A tryptophan, the bulkiest of side chains, sits on one strand of this target, a DNA-binding protein from Halobacteria. Every structure and binding outcome here is computed rather than measured.

Target: MVGLQTRYAQEEPPEDPRTKLSQEQLAEVNERAAQIVEELDGRSRAGAAYRLAKKVAEGVDMLNAALLVKEELHASPAVPVPIETLEEVPRSTVDIEGEIVQLWEPNNAKIQSVGLIEDDSGRTKFTIWERSGQPWVSEGERVRLRSVEKSWYEGRVSVAVTGWSEIELPERERWWTE

Starting minibinder: RHHHRRYFNFAEYSDRELRRLFNMFFHMFSAIDGGDELEEKFADELGLSVDEFDQLSDQFMDYMAENF

The two are predicted to dock like this:
Amino acid sequence: MVGLQTRYAQEEPPEDPRTKLSQEQLAEVNERAAQIVEELDGRSRAGAAYRLAKKVAEGVDMLNAALLVKEELHASPAVPVPIETLEEVPRSTVDIEGEIVQLWEPNNAKIQSVGLIEDDSGRTKFTIWERSGQPWVSEGERVRLRSVEKSWYEGRVSVAVTGWSEIELPERERWWTE
Amino acid sequence: RHHHRRYFNFAEYSDRELRRLFNMFFHMFSAIDGGDELEEKFADELGLSVDEFDQLSDQFMDYMAENF
Repeated sequence: MVGLQTRYAQEEPPEDPRTKLSQEQLAEVNERAAQIVEELDGRSRAGAAYRLAKKVAEGVDMLNAALLVKEELHASPAVPVPIETLEEVPRSTVDIEGEIVQLWEPNNAKIQSVGLIEDDSGRTKFTIWERSGQPWVSEGERVRLRSVEKSWYEGRVSVAVTGWSEIELPERERWWTE
Repeated sequence: RHHHRRYFNFAEYSDRELRRLFNMFFHMFSAIDGGDELEEKFADELGLSVDEFDQLSDQFMDYMAENF
């Protein structure tokens, strides 16, 4: 237990990897991050840029760093998994699709929404973190949660919608086009 | 407000350590009630004051927004 406290605390801020890069490298990082997020709807340009800068600062050449970041962001398949299989899927991030069957009133400022999502196979708890920049959702809506992070507590799995995730609302978009 | 600010370098944490923090914060933040008691419990488990734990959670949320 004490070991985690030692690893968590520092007296100085962690070094921003971007301070190790030249102005030319930073310009290229930003350009490639923009290209990556154009291909990967719902991804954060800032997050892609940070991943790139970190790899380049660690000595990975720019082209390989961009390919690795793109592969990392593409790791989740585009097809949702059944909620009942969440415990069995070996990946830490997954896509799921279902109906929001319940929402609770958040009791913490760091939470935008918390509730239950249900598909034909089961249901699981989800949390939308306030800093994720995600849209608000309502009970009864069909939603597709892309690249959500699995969370384990006391042998149960739930999902967290993060800044790397995307919430798709297919019924809202269809109404718009019709 | 604090004379001694804590900084956490999550890039140097193992996947297991990051997972533990993620699971802990997800459970605490999704609780319908009893969040203050969970915060105190988890701060104690990590050997942190509640104020240090709040700093950890804020910094972890920023890290999550950029990396998860």

Each trial mutates the parent, the best binder so far.

## Trial 1: L21F, D58A, F68E

These mutations alter binder helices 1 and 3 and the last residue. The starting design has no reliable pose, so the old contacts are unknown. Predicted binding trails the parent's, and the variant is dropped. It also lacks a reliable pose, leaving the decline unexplained.

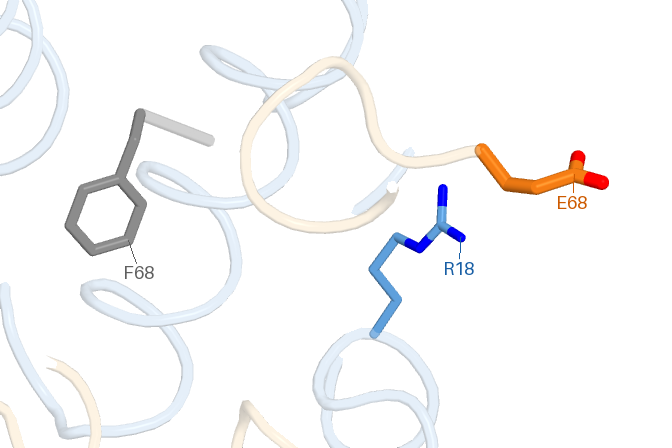
F68E near target R18, with the old binder overlaid on the new pose (old side chain gray, new orange, target blue). Here and below, any dashes link polar atoms that lie close in one sampled model; the description keeps to bonds found in a majority of the models.

## Trial 2: F42S, M61A

Hydrophobic side chains on helices 2 and 3, again with unknown contacts, become smaller. By the model's reckoning, the variant binds about as well as the parent, which stays. There is still no dependable pose to interpret.

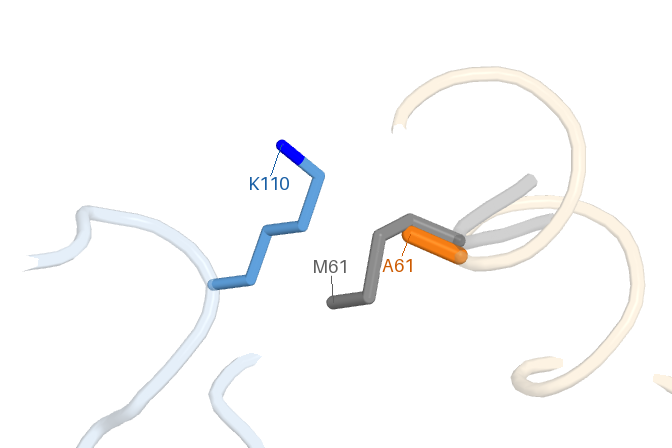
M61A near target K110, with the old binder overlaid on the new pose.

## Trial 3: F29D, N67Y

Helix 1 trades a ring for an acid, and helix 3 gains a ring. Neither old residue has known contacts. With both mutations, the binder is predicted to bind far more tightly and becomes the parent.

A clear pose emerges. D29 hydrogen-bonds to target N108, packs against N108 and I111, and forms a backbone-to-backbone bond with N107. Y67 rests on target Y50, its backbone bonding to R51. An acid plausibly suits the asparagine-bearing loop and a ring the tyrosine, but their contributions cannot be separated.

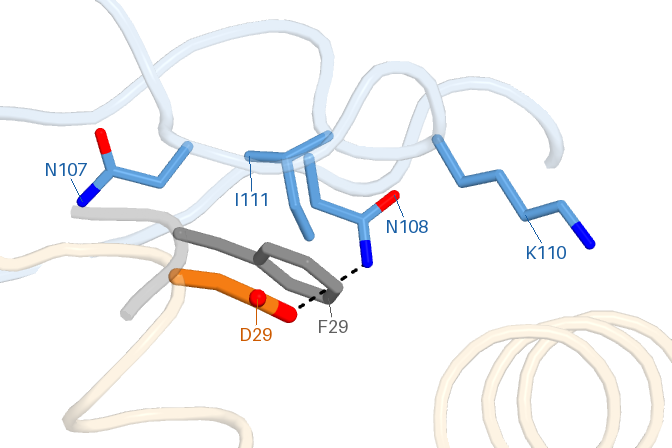
F29D with target N107, N108, K110 and I111.

## Trial 4: Y7G, R20E, L21F

Binder Y7, in a loop, lies along target E11 through P14 and shares a backbone hydrogen bond with Q10. R20 and L21, on helix 1, make no consistent contact. The predicted interface is far worse, so the parent stays. No reliable pose remains. Glycine removes a ring from two target prolines and loosens the backbone, a possible cause, though the helix mutations may also matter.

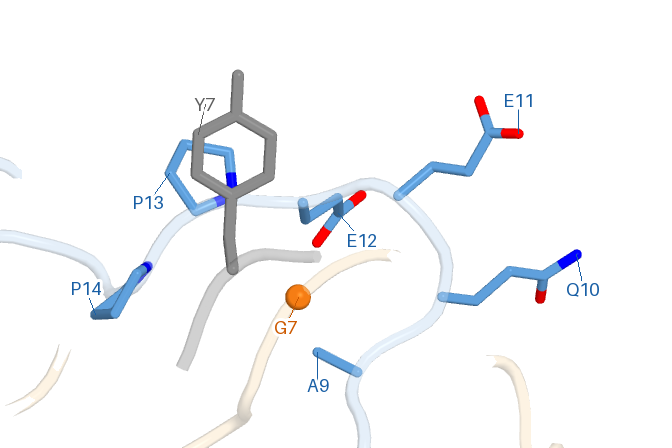
Y7G with target A9 through P14.

## Trial 5: R6Y, F26Y

Binder loop residue R6 grazes target A9 through E11. F26, on helix 1, packs against target strand residues F126, T127, S151 and S158 through A160. Computed binding falls below the parent's, and the variant is set aside.

Y6 only brushes target Q10. Y26 hydrogen-bonds to the backbone of target K125 and V159 but leaves F126. Other contacts appear, including binder K41 with target Y153, while binder F8 loses target A9 and D29 loses I111. Accommodating the hydroxyl may disturb nearby packing, though R6Y could share responsibility.

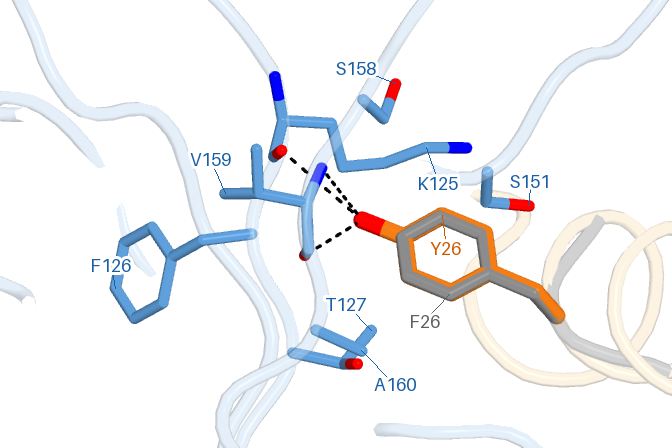
F26Y with target K125 through T127, S151 and S158 through A160.

## Trial 6: A11L, S30Q, E66N

Binder loop residue A11 touches target P17, and E66 on helix 3 skims G47 and R131. S30, on helix 1, packs against target V114 and K125, hydrogen-bonds to K125, and bonds to W104 through its backbone. The model makes this a much weaker binder, so the parent stands. The pose becomes uncertain, perhaps because glutamine is too long for the serine's niche.

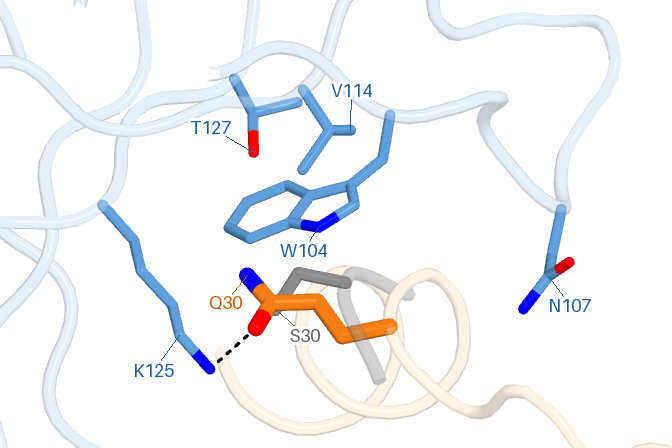
S30Q with target W104, N107, V114, K125 and T127.

## Trial 7: L18P, N23L

Both positions lie on helix 1. L18 has no lasting target contact, while N23 hydrogen-bonds to target S151 and the backbone of W152, also packing against W152. So mutated, the binder is expected to hold far more loosely and is discarded. No dependable pose survives. Leucine cannot make asparagine's side-chain hydrogen bonds, and proline may break the helix; either could suffice.

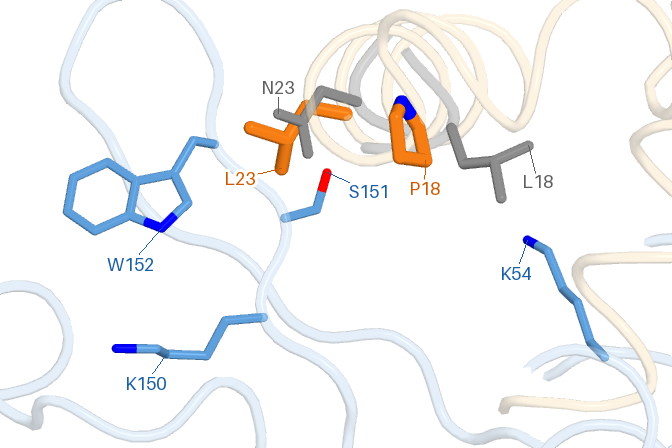
N23L and L18P overlaid on the earlier pose, with target K54 and K150 through W152.

## Trial 8: S30Q, G47E

S30Q again replaces the serine beside target W104, V114 and K125. Binder G47, in a loop, has no regular contact. The modelled interface is much poorer, and the parent remains. Losing the pose with a different companion mutation strengthens suspicion of S30Q, although the loop may also need glycine's flexibility.

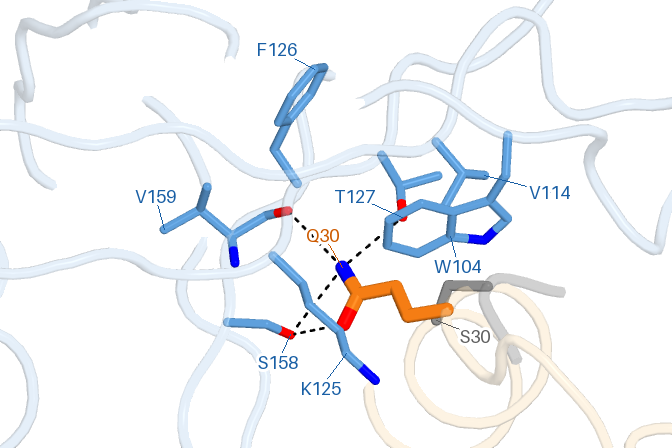
S30Q with target W104, V114, K125 through T127, S158 and V159.

## Trial 9: A31P, F42W

The backbone of binder loop residue A31 hydrogen-bonds to target N107, and F42 on helix 2 packs against Y153. Predicted binding falls far short of the parent's, so neither mutation is kept. The pose is now unreliable. Proline restricts the backbone and lacks an amide hydrogen, which could disrupt the N107 bond, while tryptophan may crowd Y153.

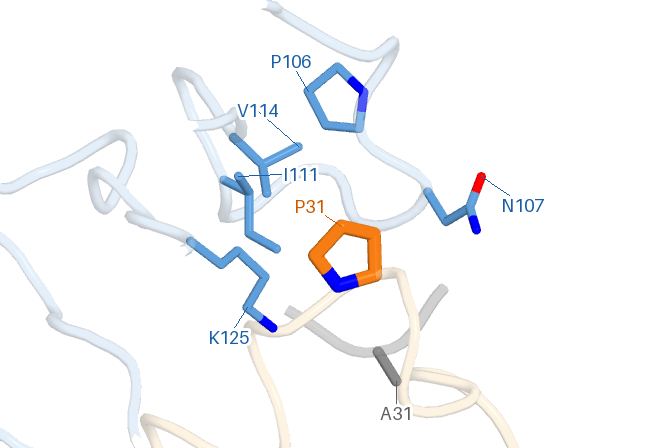
A31P with target P106, N107, I111, V114 and K125.

## Trial 10: F8A, S30D, M61I

Binder F8, in a loop, contacts target Q5 and A9. S30 bonds to target K125, and M61 on helix 3 lies against K110 and W129. By the model's estimate, this is a far weaker binder, and the parent stays. No clear pose forms. Although aspartate might seem to complement K125, it may fit the serine's space poorly. Lost packing at binder positions 8 and 61 is another possibility.

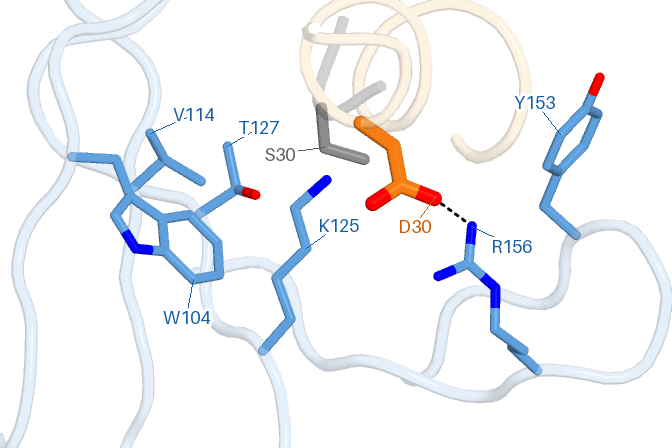
S30D with target W104, V114, K125, T127, Y153 and R156.

## Trial 11: F26Q, F68W

Binder F26 covers the target strands around T127, S151 and V159. The terminal F68 packs against target R51 and shares a backbone bond with G163. With these mutations, predicted binding tightens, and the variant becomes the parent.

Q26 still packs against target T127 and S151, adding hydrogen bonds to T127, S158 and the V159 backbone. W68 lies against target E149, and binder R20 and L46 reach target M1. A flexible amide may suit this hydroxyl-rich surface better than either rigid ring, phenylalanine or tyrosine, though F68W may contribute to the gain.

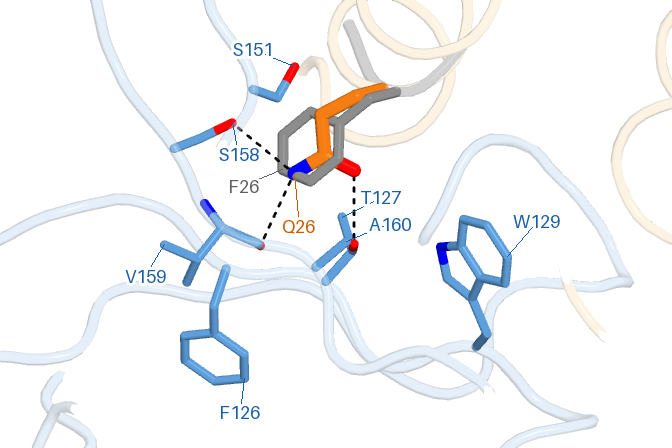
F26Q with target F126, T127, W129, S151 and S158 through A160.

## Trial 12: H4W, R6S, F22W

In the binder's opening loop, H4 makes no stable contact and R6 grazes target Q10. F22, on helix 1, nestles among target W129, E149, S151 and A160. The computed interface is far worse, so the parent is retained. The pose loses definition. F22 is the best connected of the three, suggesting that tryptophan overfills its space.

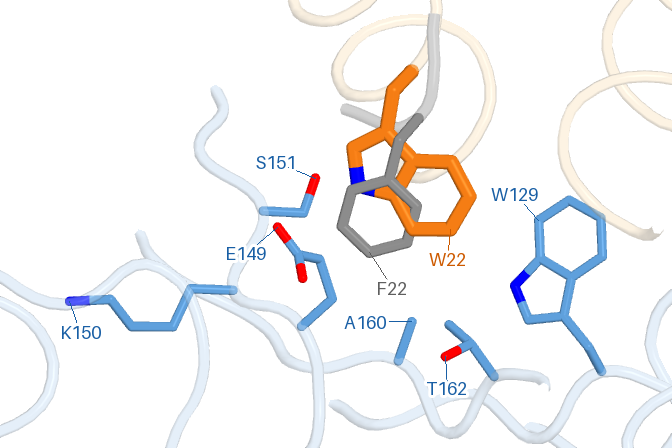
F22W with target W129, E149 through S151, A160 and T162.

## Trial 13: R19L, R20E, A31L

On helix 1, R19 forms a salt bridge with target E149 and bonds to the K150 backbone, while R20 touches M1. Binder A31 bonds through its backbone to target N107. Predicted binding lags far behind the parent's, and the variant is dropped. It has no trustworthy pose. Leucine cannot keep the salt bridge, and a new glutamate may repel E149, though bulk at binder position 31 could also hurt.

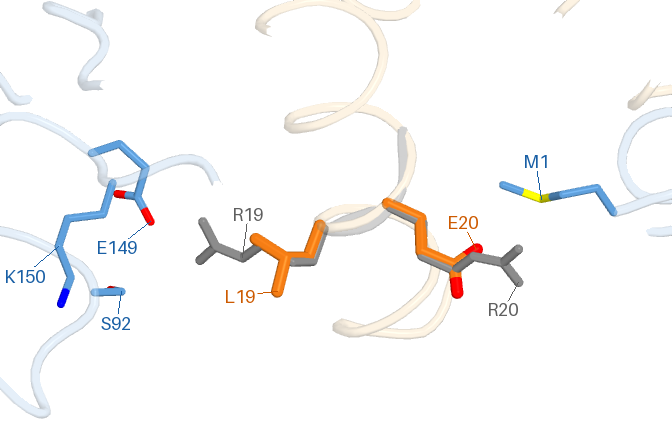
R19L and R20E overlaid on the earlier pose, with target M1, S92, E149 and K150.

## Trial 14: A11I, M61E, A65F

Binder A11 now bonds through its backbone to target K54. On helix 3, M61 packs against target K110 and W129, and A65 against R131. The model judges the variant a stronger binder, making it the parent.

I11 touches target P17. E61 keeps methionine's partners and adds R131, while F65 spreads across target W129, R131, S132, T162 and G163. Binder Q26 gives up its S158 and V159 bonds for one to target W129, which D29 now touches and F22 leaves. Binder S30 gains target T127. An acid between two basic residues and a ring covering more surface both plausibly help, but neither is tested alone.

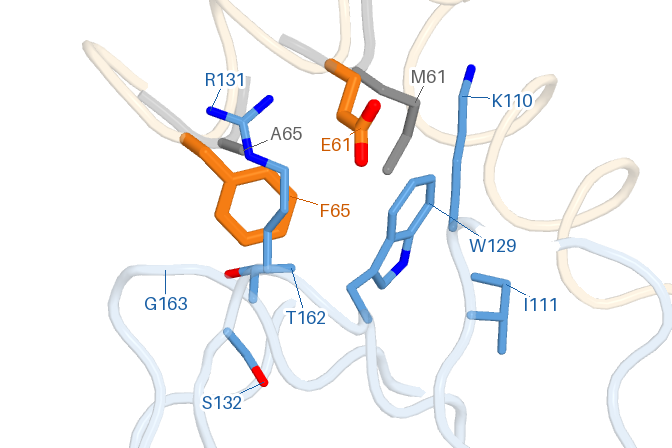
A65F and M61E with target K110, I111, W129, R131, S132, T162 and G163.

## Trial 15: N9I, M64Y

Binder loop residue N9 rests on target P14, and M64 on helix 3 against W129. Carrying both mutations, the binder is predicted to grip far more loosely, so the parent stays.

The pose shifts, and I9 finds no steady partner. Y64 touches target W129 and T162, but binder F65 loses T162, F22 loses A160 and D29 loses W129. The rigid tyrosine may displace its neighbours where methionine could bend, though N9I may contribute.

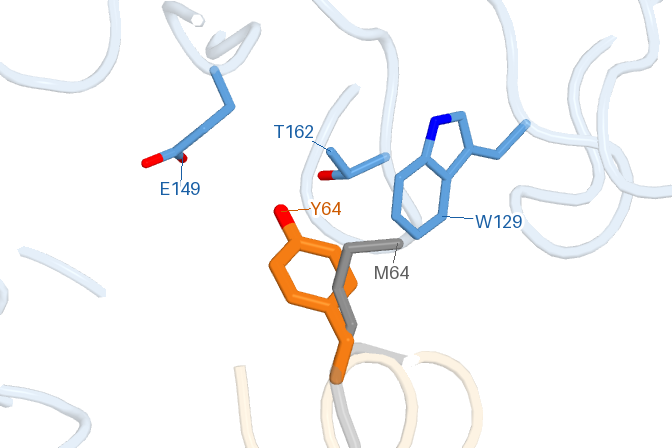
M64Y with target W129, E149 and T162, the old binder overlaid on the new pose.

## What the predictions favor

The best design comes from trial 14 and carries A11I, F26Q, F29D, M61E, A65F, N67Y and F68W. It has a confidently modelled interface and is predicted to bind far better than the start.

Final minibinder: RHHHRRYFNFIEYSDRELRRLFNMFQHMDSAIDGGDELEEKFADELGLSVDEFDQLSDQFEDYMFEYW

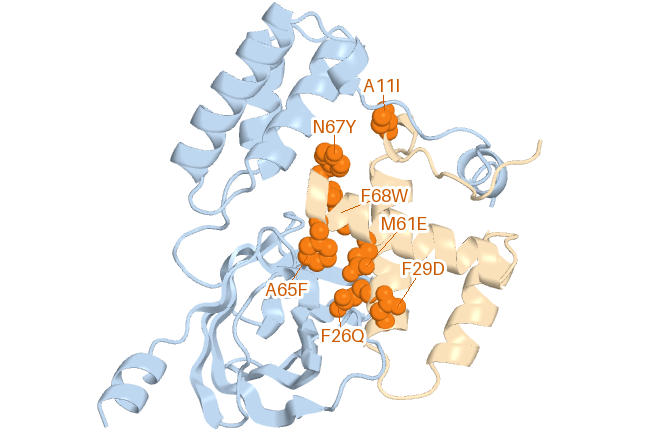
The final complex, with the target pale blue, the binder pale orange and side chains differing from the start as orange spheres.

The predictions favor surrounding target W129 with binder Q26, D29, E61, a flexible M64 and an aromatic F65. Along helix 1, they favor a positive R19 opposite target E149, a phenylalanine at 22, hydrogen-bonding amides at 23 and 26 against the strands, an acid at 29 by target N108, and a small serine at 30 by K125. On helix 3, acidic D58, E61 and D62 complement target K110 and R131. Binder rings cover the edges: Y7 on target P13 and P14, F42 on Y153, and Y63 and Y67 on Y50.

Since every trial combines mutations, the cautions are inferences. The predictions argue against larger rings at binder positions 22, 26, 42 and 64, replacing S30 or A31, stripping away Y7's ring, removing the polar groups of R19 or N23, and putting proline in helix 1.